Editing a nanobody against an anti-sigma factor antagonist

The starting design is a 123-residue nanobody that meets a largely helical face of its target, an anti-sigma factor antagonist, with its CDR loops and part of its framework. Every structure and binding effect here is computed, and only experiments could confirm them.

Target sequence: MSLTKSISADAATLTIHIKGKFDFNLVQSFRQAYAQIDKSITKVIIDLRETDYMDSSALGMLLNMQKSIDTQVNKFEISNCQPQLKKILQISRFDKKFDIN

Starting nanobody: QVQLQESGGGLVQAGSSLRLACAATGSIDENTALGWYRQAPGKQRGMVAIISYDGDAAYADSVKGRFTISRDNAKNTVYLQMNSLKPEDTATYYCHAIRVILDDDEADLFQYWGQGTQVTVSS

Numbering runs sequentially along each chain, without an antibody scheme. CDR2 rests against the target's K87 and I91, while CDR3 covers its L59, L63 and F94 and makes polar contacts with its S56, K67 and K97. Each trial edits the nanobody and is compared with the working design, the best so far.

1. In CDR3, I98 rests on the target's L59 and Q111 hydrogen-bonds to its S56. What does I98L+Q111N do? Predicted affinity rises, and this becomes the working design. L98 only grazes the target's S56, L59 and S92, while the shorter N111 keeps the hydrogen bond. The contacts show no clear reason for the gain.

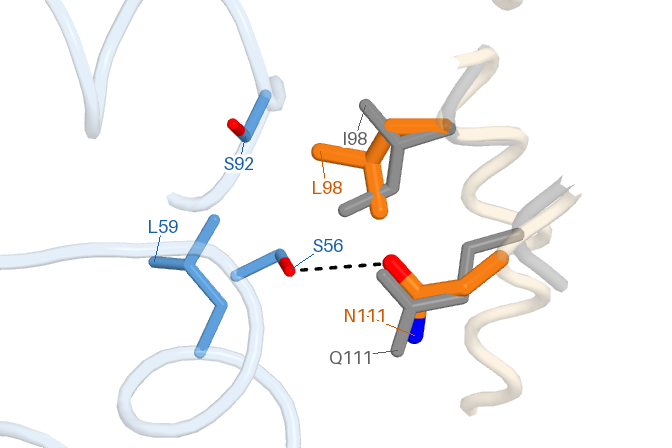
I98L+Q111N near the target's S56, L59 and S92, with old side chains gray, new ones orange and target residues blue. Throughout, dashed lines are the polar contacts of just the one model drawn; the description keeps to bonds found in a majority of the models.

2. A57 in CDR2 just brushes the target's K87 and I91. How does A57Q fare? It comes out behind in the prediction. Glutamine makes the same faint contacts, so its longer, polar side chain seems to add nothing useful.

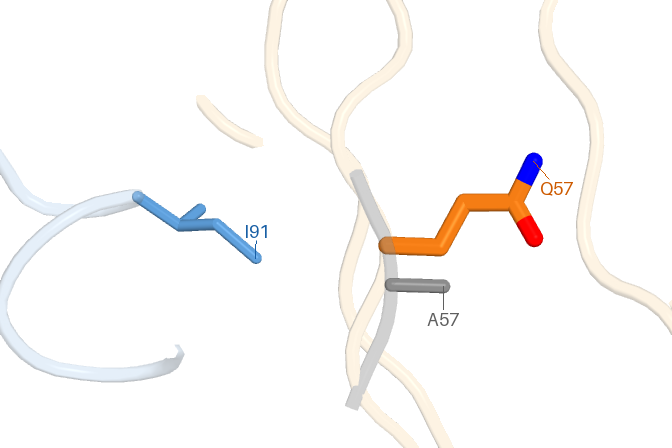
A57Q beside the target's I91.

3. A33 in CDR1 lightly touches the target's I91, and the binder's Y53 in CDR2 has no lasting contact. What follows from A33L+Y53R? The pair comes out ahead in the prediction and is kept. L33 settles against the target's I91 and S92, while R53 stays unengaged. The binder's I50 replaces M47 against the target's I88, and its D56 and L98 gain contact with the target's I91 and S56, respectively. Leucine plausibly fills a hydrophobic gap, though neither edit is tested alone.

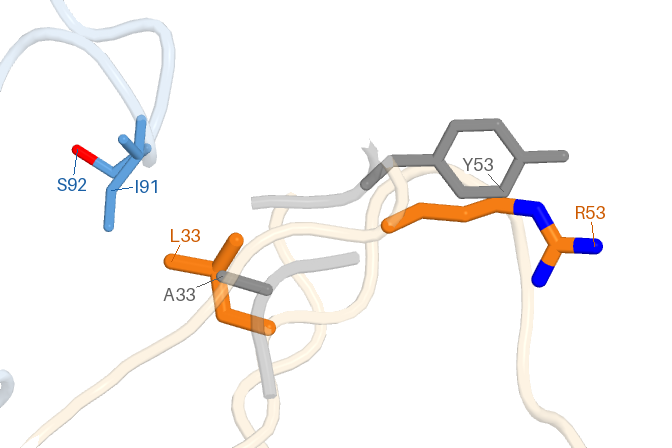
A33L+Y53R with the target's I91 and S92.

4. A107 in CDR3 touches the target's L63, and its backbone hydrogen-bonds to the target's K67. What is the effect of A107H? Predicted affinity falls. Histidine keeps those contacts and also leans on the target's K67 and K97. A bulky ring that can take a positive charge may sit poorly between lysines.

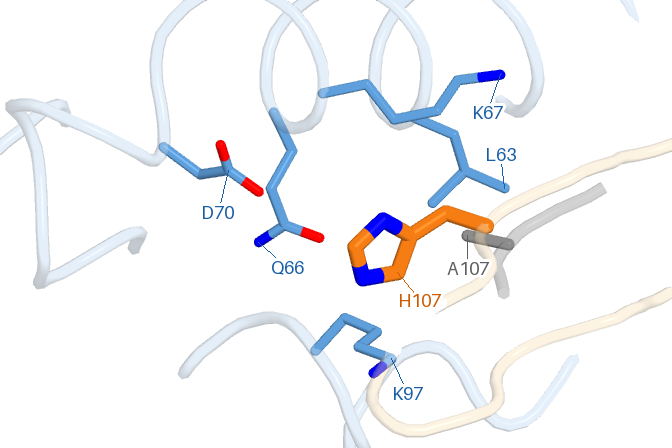
A107H among the target's L63, K67 and K97.

5. E30 in CDR1 now has no stable contact, and S52 in CDR2 skims the target's I91. What happens with E30K+S52I? Predicted affinity falls sharply, and the binder cannot be placed reliably. Reversing a charge or crowding the target's I91 with a branched side chain could be responsible.

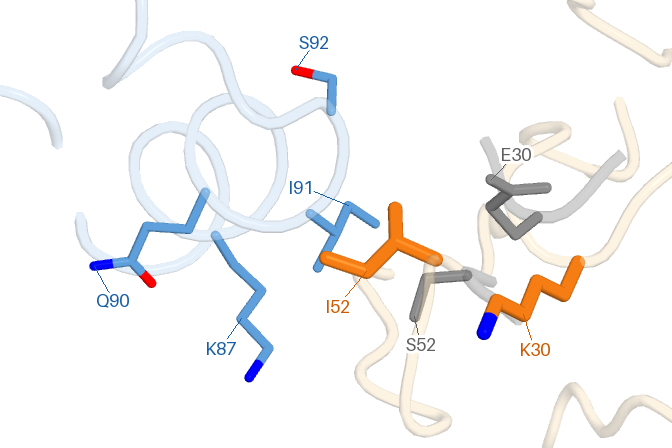
E30K+S52I overlaid on the earlier pose, near the target's K87, I91 and S92.

6. The binder's D56 in CDR2 lies against the target's I91, and its N111 hydrogen-bonds to the target's S56. Where does D56Y+N111Y land? It comes out behind in the prediction. Y56 still meets the target's I91, and Y111 rests on the target's S56 and bonds to the backbone there and at G60. The binder's H96 also gains a bond to S56, but its L102 leaves the target's K97. Accommodating the rings may shift CDR3.

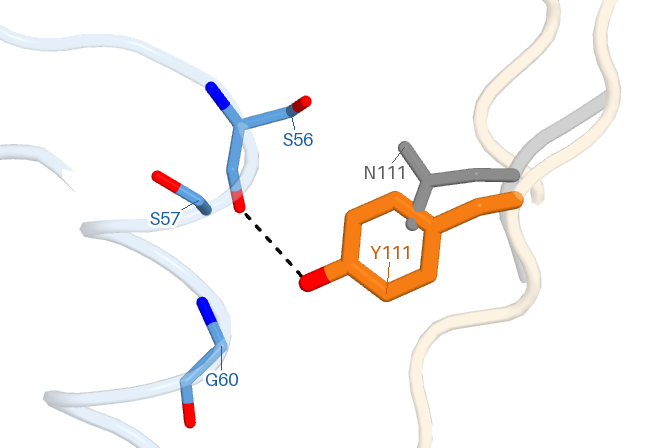
N111Y beside the target's S56, S57 and G60.

7. The binder's L33 contacts the target's I91 and S92, and L109 in CDR3 contacts the target's L59 and L63. What does L33F+L109Y bring? Predicted affinity drops steeply, with no dependable binding arrangement. Either aromatic ring may be too large for a space that suits leucine.

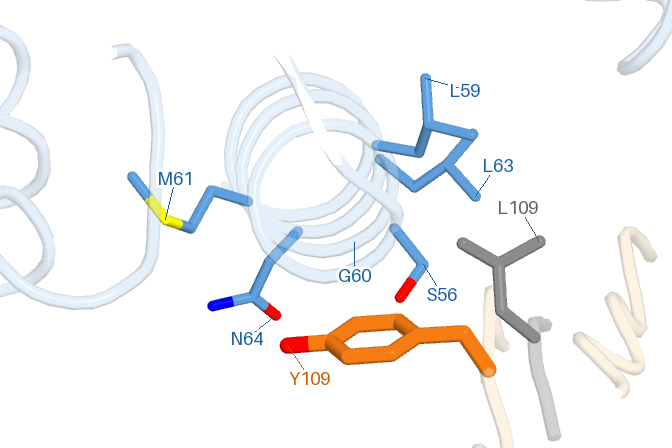
L109Y near the target's L59, G60 and L63.

8. A58 in CDR2 sits against the target's K87. How does A58Q compare? It comes out far behind in the prediction. Glutamine reaches the target's Q84 as well as K87, but the binder loses its Q44 hydrogen bond to the target's N25 and its L102 contact with the target's K97. These distant losses suggest that the extra length nudges the whole binder.

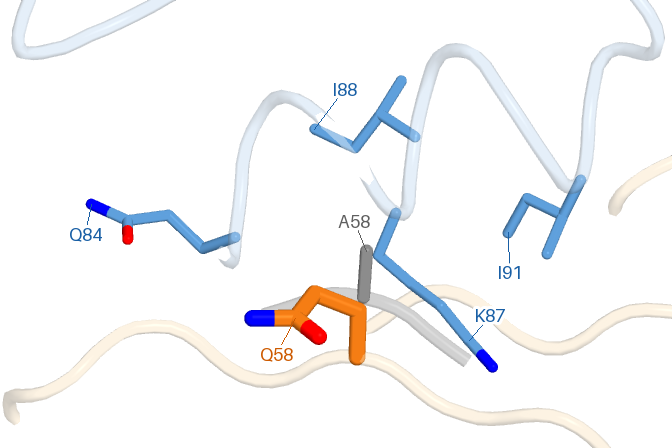
A58Q with the target's Q84, K87 and I88.

9. The binder's L109 nestles against the target's L59 and L63. What does its isomer do in L109I? Predicted affinity falls a long way. Isoleucine touches the target's L59 and G60 but misses L63. Both side chains are hydrophobic, so shape probably matters: branching nearer the backbone changes where the tip reaches.

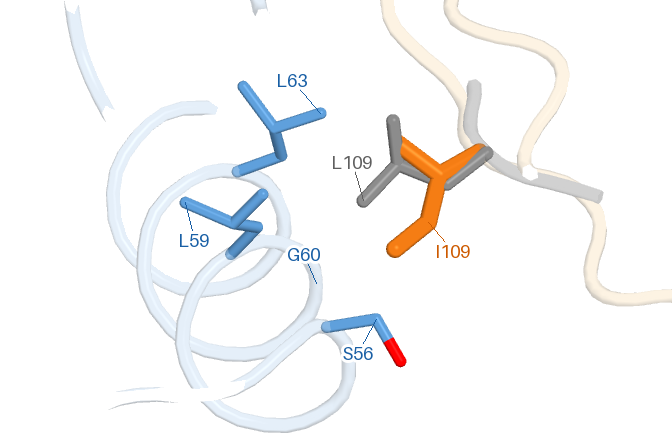
L109I beside the target's L59, G60 and L63.

10. The binder's L33 and D56 both touch the target's I91, and L33 also meets its S92. What comes of L33F+D56G? The pair is far behind in the prediction, and its placement is uncertain. L33F is shared with trial 7, making the ring a suspect, but glycine could also loosen CDR2.

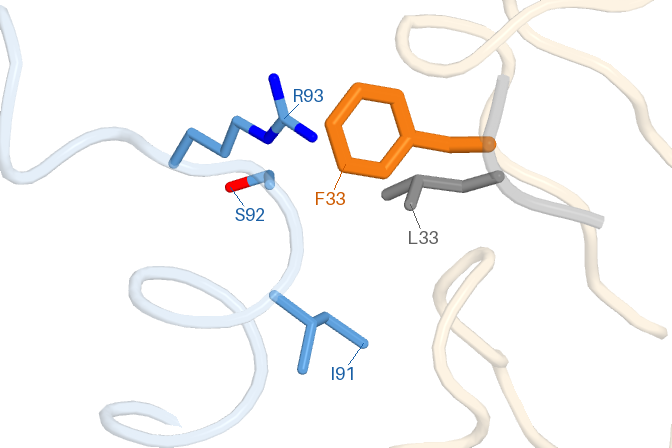
L33F overlaid on the earlier pose, by the target's I91, S92 and R93.

11. In CDR2, I50 contacts the target's I88 and I91, while S52 grazes that same I91. How does I50W+S52Q turn out? Predicted affinity falls heavily. W50 retains only the target's I88, Q52 makes no persistent contact, and the binder's L102 slips off the target's K97. The added bulk may push CDR2 away from the target's I91.

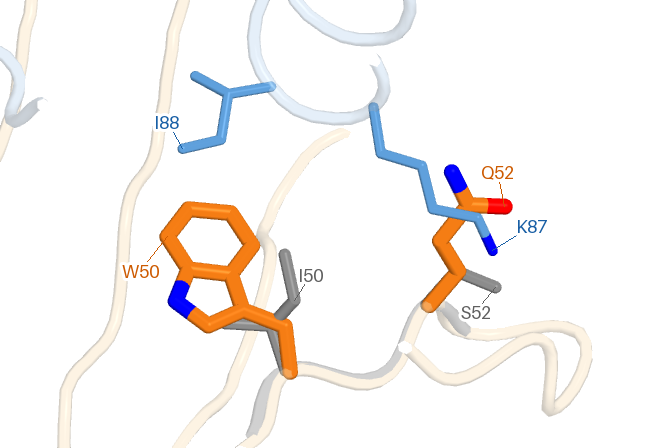
I50W+S52Q near the target's K87 and I88, with the old binder overlaid on the new pose.

12. The binder's D56 rests on the target's I91. What does D56Y do by itself? It comes out far behind in the prediction. Tyrosine only brushes I91, and the binder's L102 again loses the target's K97. The ring seems to fit poorly here, and the milder loss in trial 6 suggests that N111Y partly compensated.

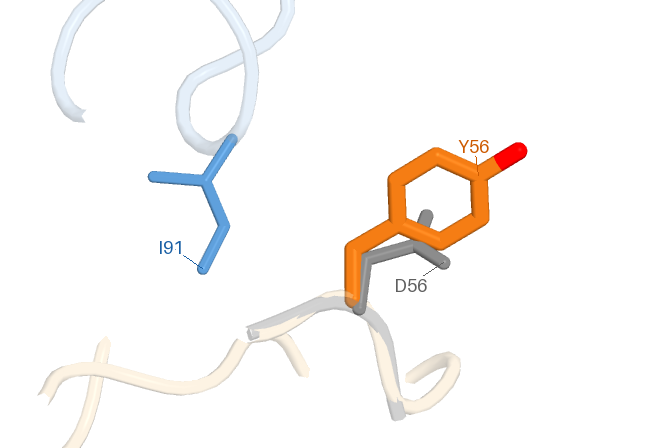
D56Y by the target's I91, with the old binder overlaid on the new pose.

13. In CDR3, the backbone of D103 hydrogen-bonds to the target's K97, and D108 forms a salt bridge with its K67. What results from D103K+D108Y? Predicted affinity plunges, and no trustworthy complex emerges. Removing acids and adding a lysine probably makes the loop a poorer match for this positively charged patch.

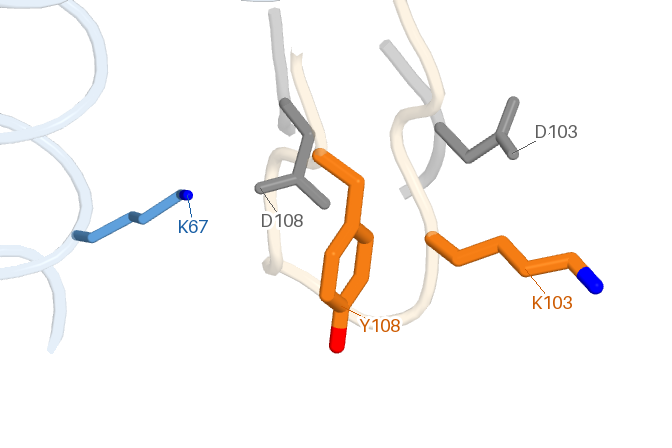
D103K+D108Y overlaid on the earlier pose, with the target's K67.

14. The binder's L33 spans the target's I91 and S92. How does L33P do? It lands far behind in the prediction. Proline keeps I91 but loses S92, and the binder's L102 parts from the target's F94. Its short reach and constrained backbone likely weaken the fit.

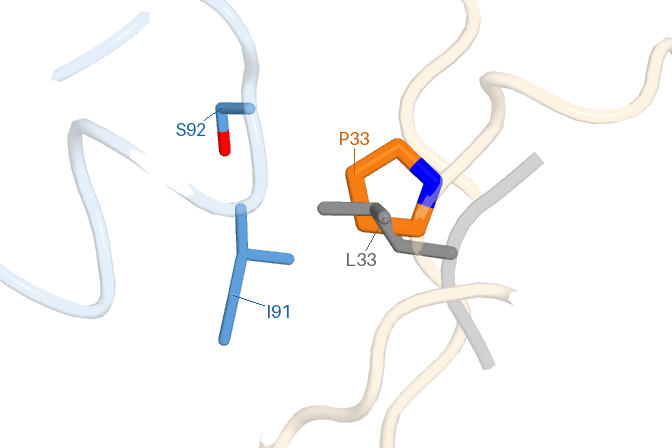
L33P beside the target's I91 and S92.

15. N31 in CDR1 hydrogen-bonds to the target's R93, and the binder's L98 touches the target's S56. What does N31L+L98M change? Predicted affinity falls greatly. L31 makes no lasting contact, while M98 reaches the target's S56 and L59. The binder's T32 gains the target's S92, its A107 shifts from the target's L63 toward K67, and its N111 loses the bond to S56. The missing hydrogen bonds may outweigh the new contacts.

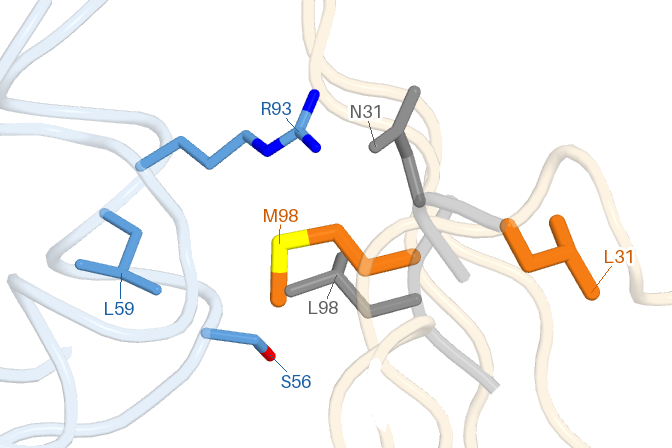
N31L+L98M with the target's S56, L59 and R93.

16. With the binder's L33 still against the target's I91 and S92, what does L33I do? Predicted affinity is essentially unchanged, and the working design keeps leucine. Isoleucine makes the same contacts, so this site, unlike binder position 109, appears to accept either branching pattern.

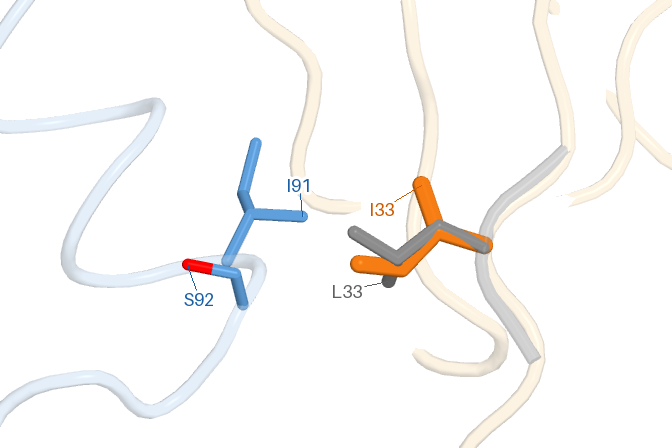
L33I beside the target's I91 and S92.

17. L102 in CDR3 lies among the target's L63, R93, F94 and K97, and neighboring D103 bonds to K97 through its backbone. How does L102Q+D103E fare? It comes out far behind in the prediction, without a convincing placement. D103E preserves the charge, so a polar glutamine in leucine's hydrophobic niche is the likelier cause, though the edits are not separated.

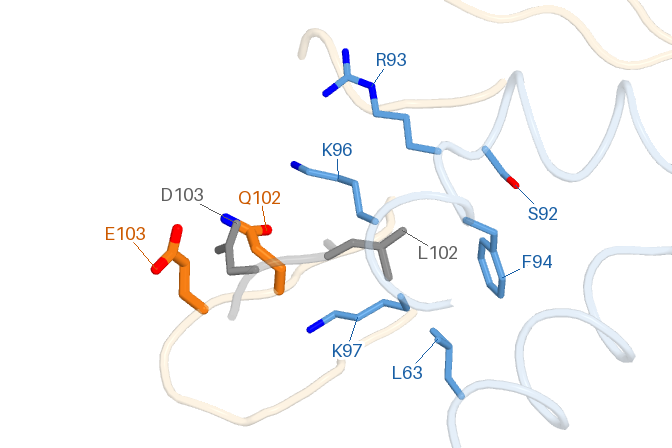
L102Q+D103E overlaid on the earlier pose, among the target's L63, R93, F94 and K97.

18. F110 in CDR3 makes no regular contact with the target. What is the effect of F110I? Predicted affinity rises, and the edit is kept. I110 also stays clear of the target, the binder's N31 nestles against the target's R93, and its D108 loses the salt bridge to the target's K67. The contacts do not explain the gain, which may come indirectly from loop shape.

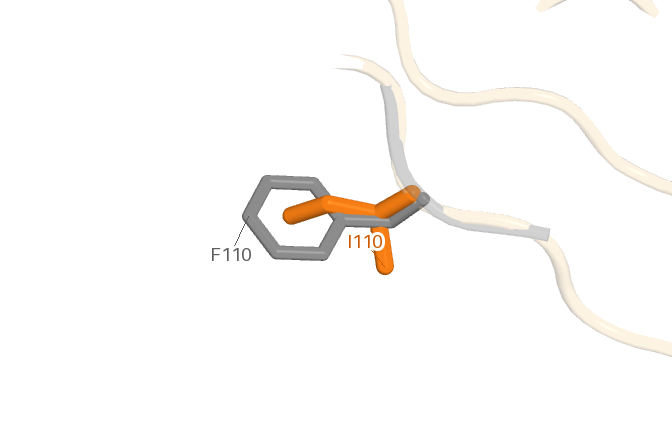
F110I, with no target residue close enough to be drawn.

The best design overall carries A33L+Y53R+I98L+F110I+Q111N. It comes out far ahead of the start in the prediction, with a confidently modelled interface.

Final nanobody: QVQLQESGGGLVQAGSSLRLACAATGSIDENTLLGWYRQAPGKQRGMVAIISRDGDAAYADSVKGRFTISRDNAKNTVYLQMNSLKPEDTATYYCHALRVILDDDEADLINYWGQGTQVTVSS

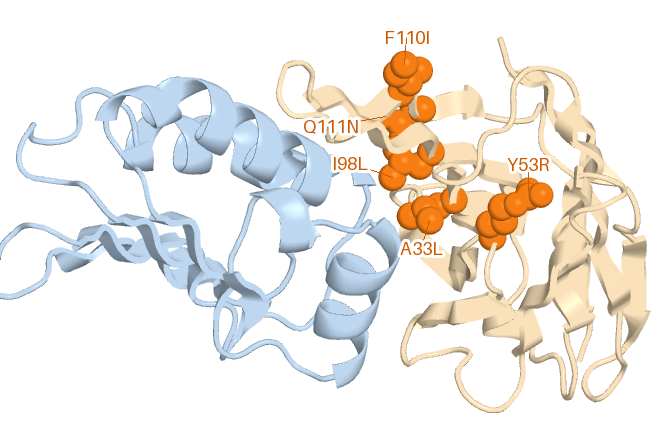
The final complex, with the target pale blue, the binder pale orange and side chains that differ from the start as orange spheres.

The predictions favor aliphatic side chains of the right shape on the target's hydrophobic patches. Around its I88, I91 and S92, that means isoleucine at binder position 50 and leucine or isoleucine at 33. Across its L59, L63 and F94, it means leucines at binder positions 102 and 109, where even isoleucine at 109 is costly.

Polar contacts surround these patches. The favored design pairs binder N31 with target R93 and binder Y37 and N111 with target S56. An acidic CDR3 offers backbone hydrogen bonds to the target's K67 and K97, although the salt bridge to K67 appears dispensable.

The predictions favor keeping alanine at binder positions 57, 58 and 107, and avoiding proline at 33 and tyrosine at 56. Judging from paired edits alone, they also discourage aromatic rings at 33, 50 and 109, bulk at 52, a polar side chain at 102 and a more positive CDR3.